# Designing a minibinder against a Bacillales transketolase

A tyrosine on one of the target's helices marks this site, with alanines, a valine and a leucine nearby and polar groups toward the edges. The target is transketolase from Bacillales, possibly just one domain of it, and the binder is a 70-residue miniprotein. The structures and binding effects described here may be plausible, but all are computed and none is measured.

Target sequence: MTRQDVPTLAATAELAYEGVKKGAYVVSPAKNGAPEALLLATGSEVGLAVKAQEALAAEGIHVSVISMPSWDRFEAQPKSYRDEVLPPAVTKRLAIEMGASLGWERYVGAEGDILAIDRFGASAPGEKIMAEYGFTVDNVVRRTKALLGK

Starting binder: DEDLDLYIIAASTIAIVSFIRFEENPNMSDEEKKELKDFYEELLEIAKDVDTDDAKYLIKMVKEYLKALN

This is the structural model for those sequences.
Amino acid sequence: MTRQDVPTLAATAELAYEGVKKGAYVVSPAKNGAPEALLLATGSEVGLAVKAQEALAAEGIHVSVISMPSWDRFEAQPKSYRDEVLPPAVTKRLAIEMGASLGWERYVGAEGDILAIDRFGASAPGEKIMAEYGFTVDNVVRRTKALLGK
Amino acid sequence: DEDLDLYIIAASTIAIVSFIRFEENPNMSDEEKKELKDFYEELLEIAKDVDTDDAKYLIKMVKEYLKALN
Repeated sequence: MTRQDVPTLAATAELAYEGVKKGAYVVSPAKNGAPEALLLATGSEVGLAVKAQEALAAEGIHVSVISMPSWDRFEAQPKSYRDEVLPPAVTKRLAIEMGASLGWERYVGAEGDILAIDRFGASAPGEKIMAEYGFTVDNVVRRTKALLGK
Repeated sequence: DEDLDLYIIAASTIAIVSFIRFEENPNMSDEEKKELKDFYEELLEIAKDVDTDDAKYLIKMVKEYLKALN
């Protein structure tokens, strides 16, 4: 008898590796399978997005978290894959980028939003300064609700 | 190695997500905790000789997670 919880970590890491090779993938789908919005993130921003997903779910708002480590690899995928990861019907999309916003417009679209820092060559110092730029669970939740008119 | 670098990026994401789910699950069995610890220890072994910022980030993060599991 297979243990349901064991293959999830090793198999999940292999699926995530395949997703990274394709440039983007759904890290944490909406619990109900019908997301109202998408949170787009890379690297360390994924943790913030997942925590925001949980906070939103506690309020009955279901979102999917998408990891997008490589736009070039993602653009090379067939349309069917690109639509699976970024469903055209889900137009409310928030990108979370602890860096420049340039390029995210393509993925969040006209009804989406970008939480970013538009400064050349600067890394934000310290966790306290990142909170001052709005990289907090509460602000991600607020921005997502604003997109949804809530 | 590009394949290893990409795996490290993916594994970092899974390490983060699995730890958040551990924090959410007060009833995680000893068996589930062991699987999580084993996964994190394997990631340390895979990343130990990789000289990239992504690998350094993974190592730092996973060490904190292992500390919290004990």

That tyrosine is target Y17. The binder's first helix lies against it and runs on toward target V50 and E54, while F39 on the binder's second helix rests on target L9 and A13. Each step applies one or more swaps to the running best, initially the starting design. Swaps always refer to binder residues.

## The first helix, from target Y17 to E54

Step 1 is D3E, near the start of the first helix, and predicted affinity is much lower. Binder D3 hydrogen-bonds to target Y17, whereas the longer glutamate hardly reaches the ring. The charge is unchanged, so the extra length may be awkward, but this small change in contacts does not fully explain so large a drop.

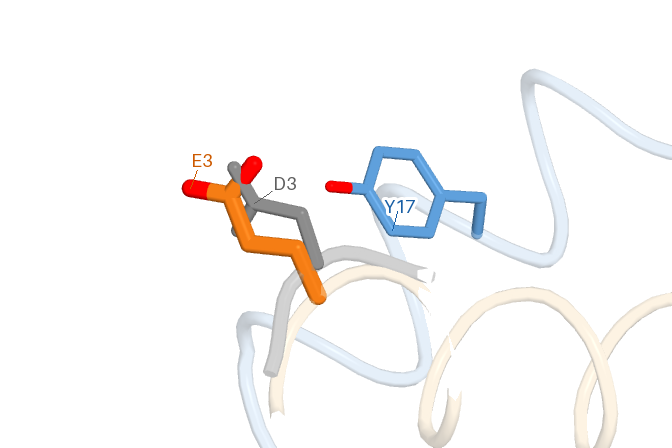
Close-up of D3E beside target Y17, with the old side chain in gray, the new one in orange and target residues in blue. Each close-up shows one of several predicted models, with close polar atoms joined by dashes; the text goes by what most predictions agree on, which may be fewer bonds.

With I14Y/E24S in step 2, the modelled interface deteriorates sharply. Binder I14 sits against target T12, A13 and A16, and the tyrosine trades A16 for target L9. Binder Y7 loses target A13 and binder F39 loses target L9, suggesting that the ring crowds its neighbours. Serine 24 gains a hydrogen bond to target E54, but the pair is dropped.

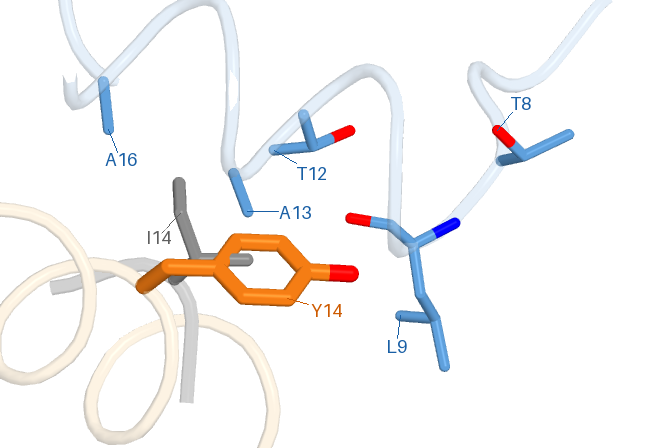
I14Y is shown with target T8, L9, T12, A13 and A16.

Step 3, Y7R/E35A, is predicted to be harmful. Binder Y7 covers target A13 and Y17. Arginine keeps Y17 and forms a salt bridge with target E14, but leaves A13. On the second helix, position 35 only grazes target L9 before and after. The salt bridge may be a poor trade for aromatic packing, though the alanine could also contribute.

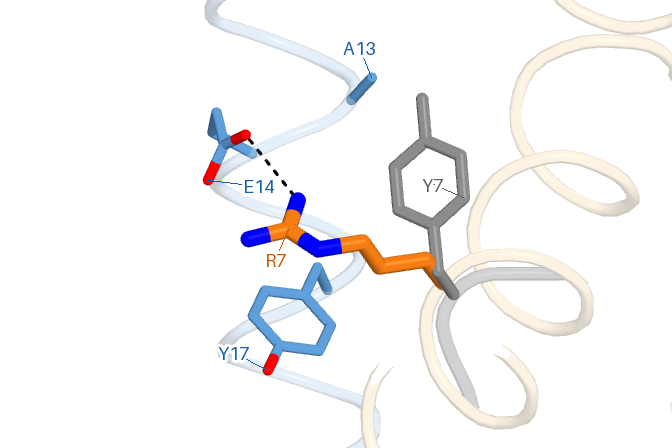
Y7R is shown with target A13, E14 and Y17.

Step 4 makes E23Q/E24S, and the design is expected to be a stronger binder. Binder E24 places a negative charge close to target E54, and serine replaces that likely repulsion with a hydrogen bond. Position 23 has no lasting target contact as either residue, although removing its charge could still matter. Both swaps enter the running best. Since E24S also appears in step 2, the tyrosine becomes the likelier cause of that loss.

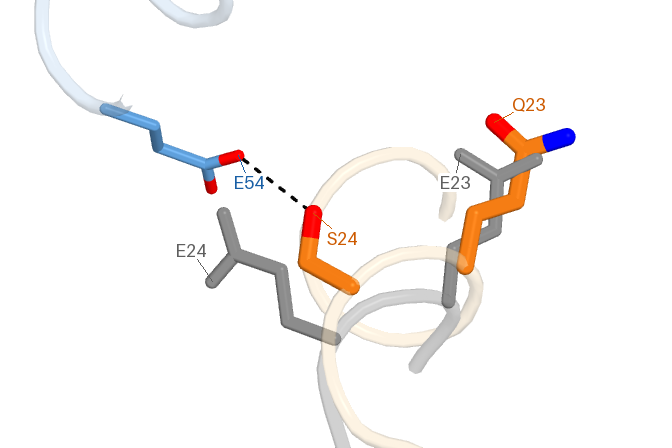
E23Q and E24S are shown with target E54.

## Along the face of the first helix

A10Y, in step 5, is predicted to be very harmful. Binder A10 tucks its methyl group against target A16 and Y17, and with tyrosine there the complex can no longer be modelled with confidence. The two helices probably approach too closely to admit a ring.

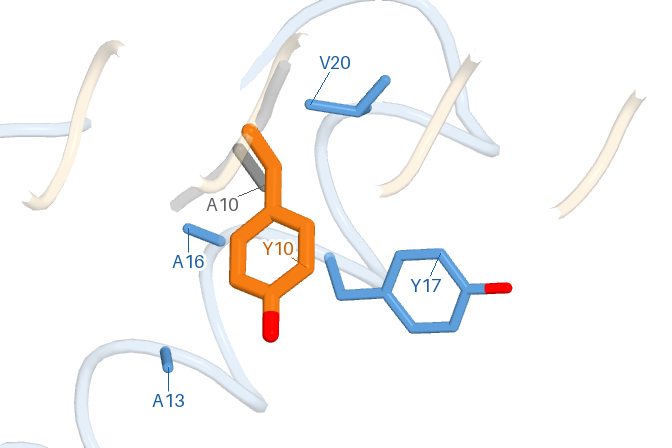
A10Y is shown with target A13, A16, Y17 and V20.

Step 6 tries A10F/E35N, and predicted affinity falls steeply. Again no reliable arrangement emerges, so no new contacts can be read. In the running best, binder E35 touches target L9 and hydrogen-bonds to its backbone, and changing it may add to the cost. Still, the similar results with tyrosine and phenylalanine point to bulk at position 10.

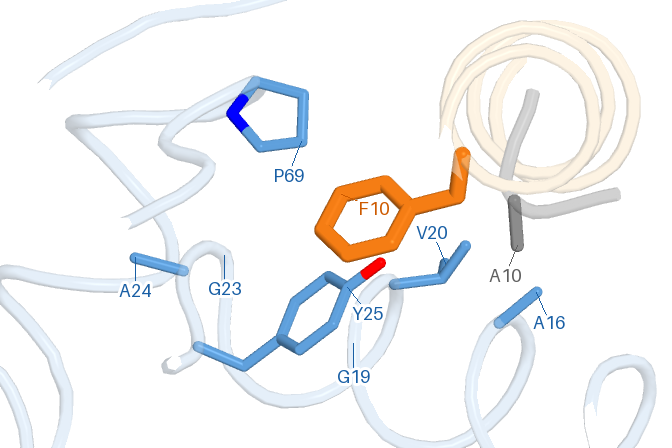
A10F is shown with target A16, G19, V20, G23, A24, Y25 and P69.

For D3F/V17L in step 7, the modelled interface deteriorates badly. Phenylalanine replaces binder D3's hydrogen bond to target Y17 with packing. Binder V17 only skims target V27, V46 and V50, and leucine settles on V27. Elsewhere, binder Y7 loses target A13, binder I20 loses target G47, and binder S24 loses its bond to target E54. The larger side chains may shift the whole helix, but their effects cannot be separated.

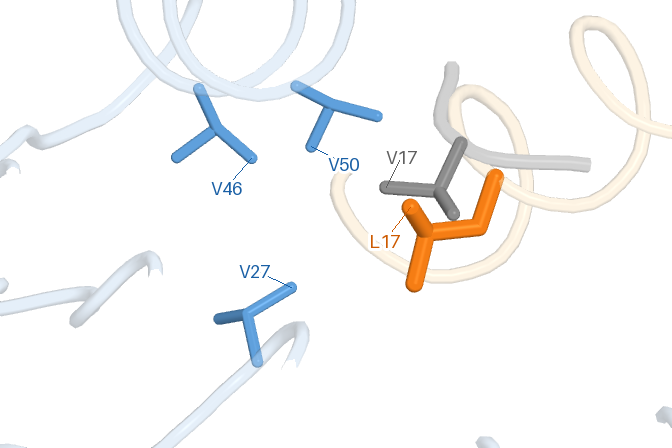
V17L is shown with target V27, V46 and V50.

Step 8, R21S, is predicted to be harmless, with no clear gain either. Binder R21 hydrogen-bonds to target S28 in some models, but here it merely brushes S28 and target E54, and serine makes no persistent contact. The arginine seems to contribute little, though it stays in the running best.

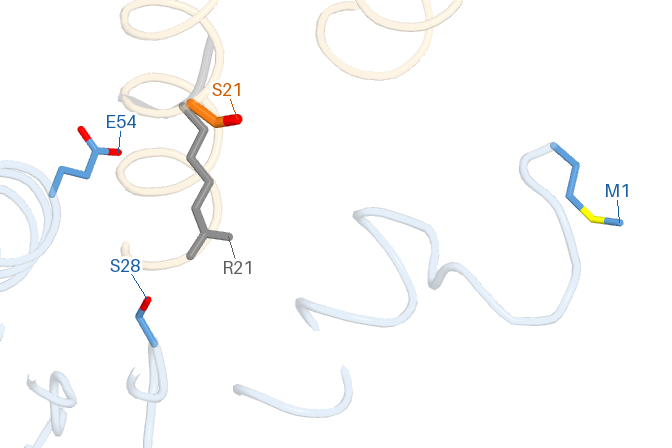
R21S is shown with target M1, S28 and E54.

Predicted affinity is lower with I20L in step 9. Binder I20 lies on target G47, V50 and K51. Leucine keeps V50 and K51 but leaves G47, and binder S24's bond to target E54 disappears. Isoleucine branches right next to the backbone, a shape that may fit the shallow surface at the glycine better.

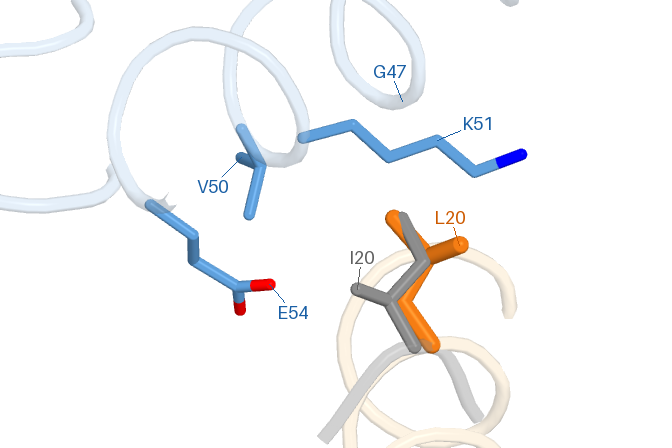
I20L is shown with target G47, V50, K51 and E54.

Step 10 is Y7K, which is expected to give a much weaker binder. Lysine still lies along target Y17 but gives up target A13, and binder I14 loses A13 as well. Unlike arginine, it forms no salt bridge with target E14. Both positive residues leave A13, which suggests that the broad tyrosine ring covers this patch better than a flexible chain can.

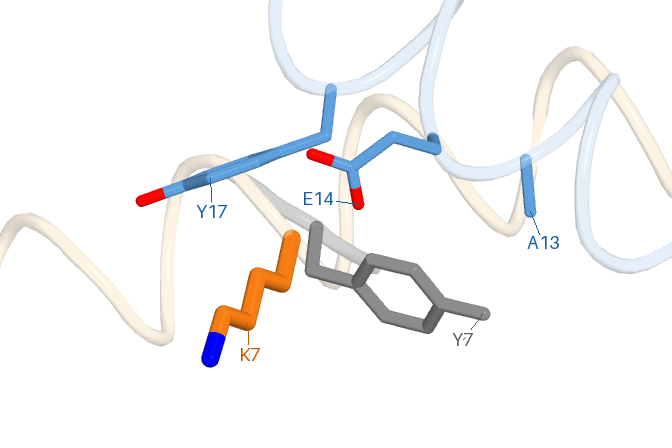
Y7K is shown with target A13, E14 and Y17.

In step 11, L6W/Y7N makes the modelled interface deteriorate severely. Binder L6 rests on target Y17 and V20. Tryptophan keeps V20 and reaches target P69, S70 and R73, but leaves Y17, which asparagine 7 scarcely touches. Binder D3, I9 and F39 also lose contacts, while new ones form elsewhere. Uncovering target Y17 is a plausible cause, though neither swap is tested alone.

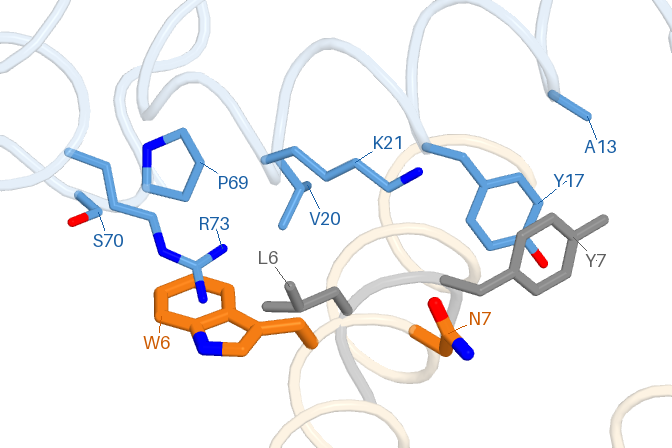
L6W and Y7N are shown with target A13, Y17, V20, K21, P69, S70 and R73.

## The strand-side pocket and the hydrophobic surfaces around it

Step 12, T13E, is predicted to be helpful. Binder T13 simply leans on target V27. Glutamate reaches farther, hydrogen-bonding to target Y25 and S67 and to the backbone of target G43, while packing against G43 and target V46. Placing a carboxylate in an interface costs it water contacts, and these donors appear well arranged to make up for that. T13E is carried forward.

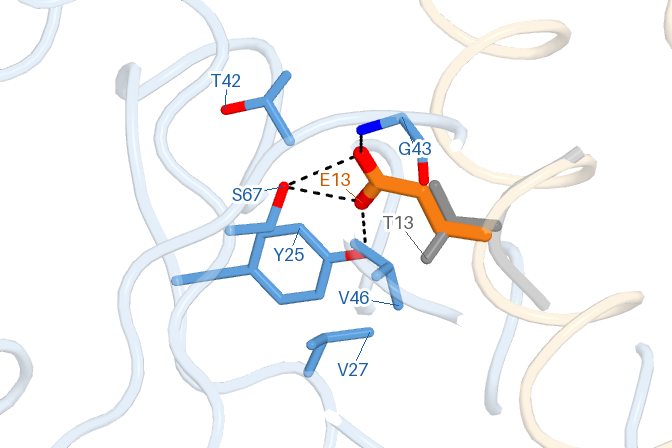
T13E is shown with target Y25, V27, T42, G43, V46 and S67.

D3G/V17I, in step 13, leaves predicted affinity about the same. Glycine gives up binder D3's hydrogen bond and packing with target Y17. Isoleucine 17 makes firmer contact with target V27, V46 and V50, and binder R21 loses its bond to target S28. Gains and losses may cancel, or each may be minor. Either way, the bond from position 3 looks dispensable here. Neither swap is kept.

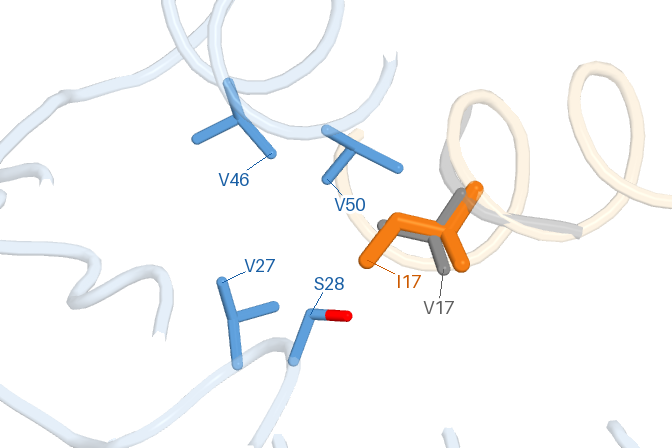
V17I is shown with target V27, S28, V46 and V50.

Step 14 makes F39Q on the second helix, and a far weaker binder is expected. Binder F39 spans target L9, A10 and A13, whereas glutamine holds only L9. Binder L43 takes over from binder L36 in touching that leucine. A polar amide is probably a poor cover for this nonpolar patch.

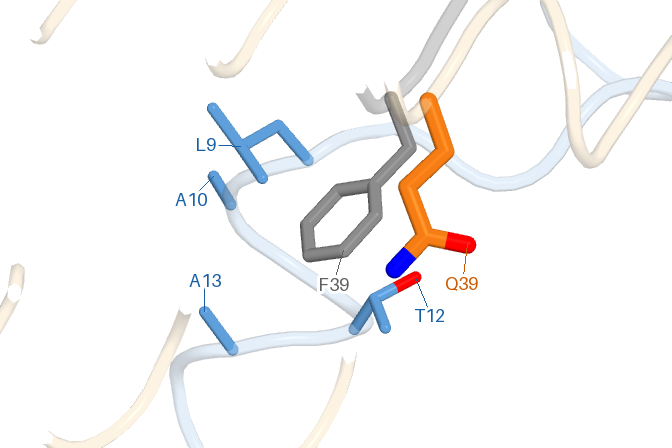
F39Q is shown with target L9, A10, T12 and A13.

With I14V in step 15, predicted affinity is essentially unchanged. Valine keeps target T12 but loses target A13 and A16, apparently at little cost. Together with the tyrosine result, this suggests that position 14 accepts a smaller side chain more readily than a larger one. The running best retains isoleucine.

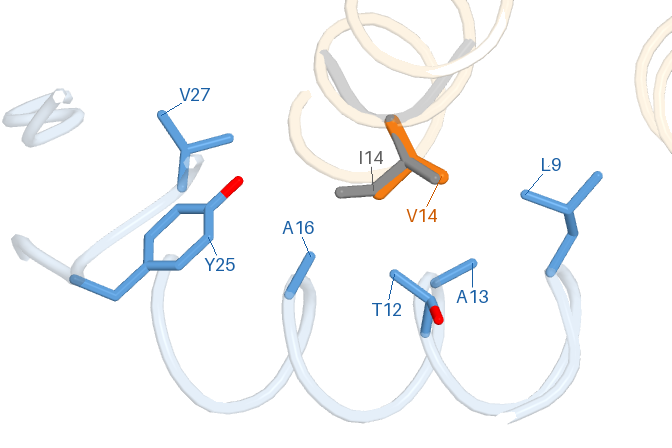
I14V is shown with target L9, T12, A13, A16, Y25 and V27.

Step 16 is F39K, and the modelled interface deteriorates greatly. Lysine touches target L9 and A10 but misses target A13, as glutamine does. Binder I14, Y40 and L43 gain contact with target L9 while binder L36 loses it. This rearrangement does not seem to replace the flat, hydrophobic ring, and the new charge finds no partner.

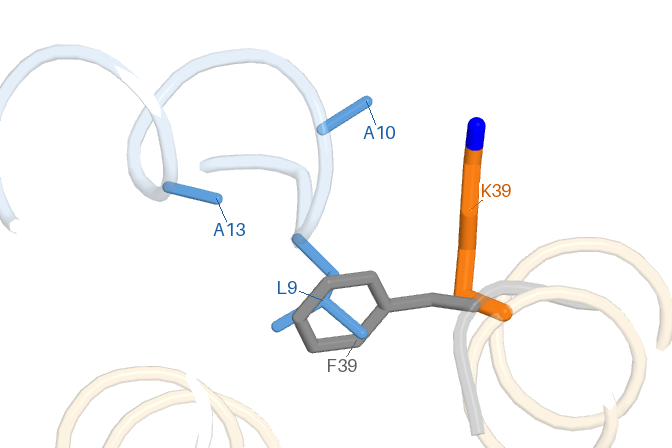
F39K is shown with target L9, A10 and A13.

Predicted affinity is higher with A10G/I20V in step 17. Binder A10, which by now packs against target A16, Y17 and V20, becomes a glycine that only lightly meets the target. Valine at binder position 20 keeps target G47, V50 and K51, and shares isoleucine's early branch. Binder I16 gains target V46, while binder D3 loses its bond to target Y17. Smaller side chains may let the helix settle closer, but the gain belongs to the pair, and both are carried forward.

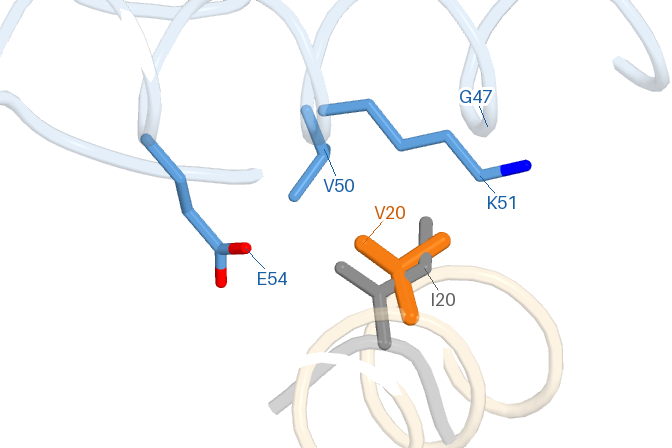
I20V is shown with target G47, V50, K51 and E54.

Step 18, D3G/E13M, is predicted to be strongly harmful. Position 3 has only a faint contact with target Y17 either way. Methionine preserves the packing on target G43 and V46 but loses glutamate's hydrogen bonds to target Y25, S67 and the G43 backbone, and binder I16 leaves V46. Because D3G is tolerated in step 13, albeit with a different partner swap, the lost polar network is the likelier cause.

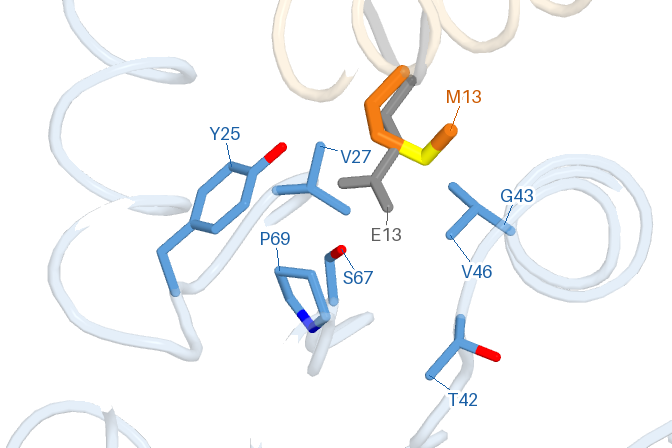
E13M is shown with target Y25, V27, T42, G43, V46, S67 and P69.

## The whole interface

The best design overall is the one from step 17, carrying A10G/T13E/I20V/E23Q/E24S. Its interface is modelled with confidence, and its predicted affinity is far higher than that of the starting design.

Final binder: DEDLDLYIIGASEIAIVSFVRFQSNPNMSDEEKKELKDFYEELLEIAKDVDTDDAKYLIKMVKEYLKALN

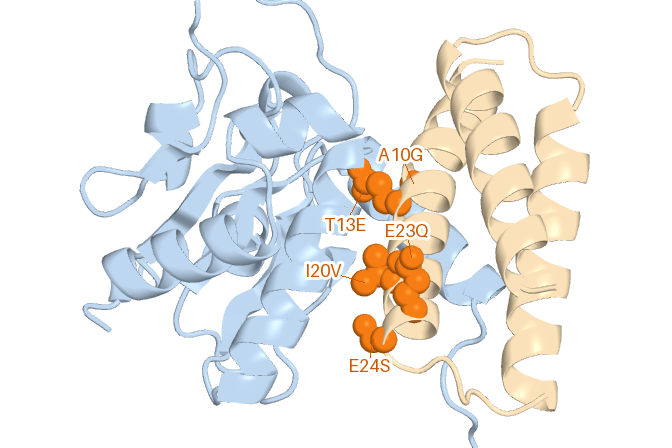
The final complex is shown with the target in pale blue, the binder in pale orange and the side chains that differ from the start as orange spheres.

The predictions favor a binder that combines hydrophobic cover with well-placed hydrogen bonds. Binder Y7 and F39 are best left aromatic, with Y7 over target A13 and Y17, and F39 over target L9, A10 and A13. Binder L6 and I9 extend that cover to target V20. At binder position 13, glutamate is favored for reaching target Y25, S67 and the G43 backbone. Near target E54, the models prefer serine at binder position 24, tested together with glutamine at 23.

Where the surfaces meet closely, the predictions favor compact residues: glycine or alanine at binder position 10, isoleucine or valine at 14, and valine or isoleucine at 20. Binder R21 appears replaceable, and position 3 seems not to need its hydrogen bond, although both larger residues tried there appear in much poorer designs. The predictions argue against rings at binder positions 10 and 14, leucine at 20, flexible polar or charged replacements at 7 and 39, a nonpolar substitute for glutamate 13, and negative charge beside target E54.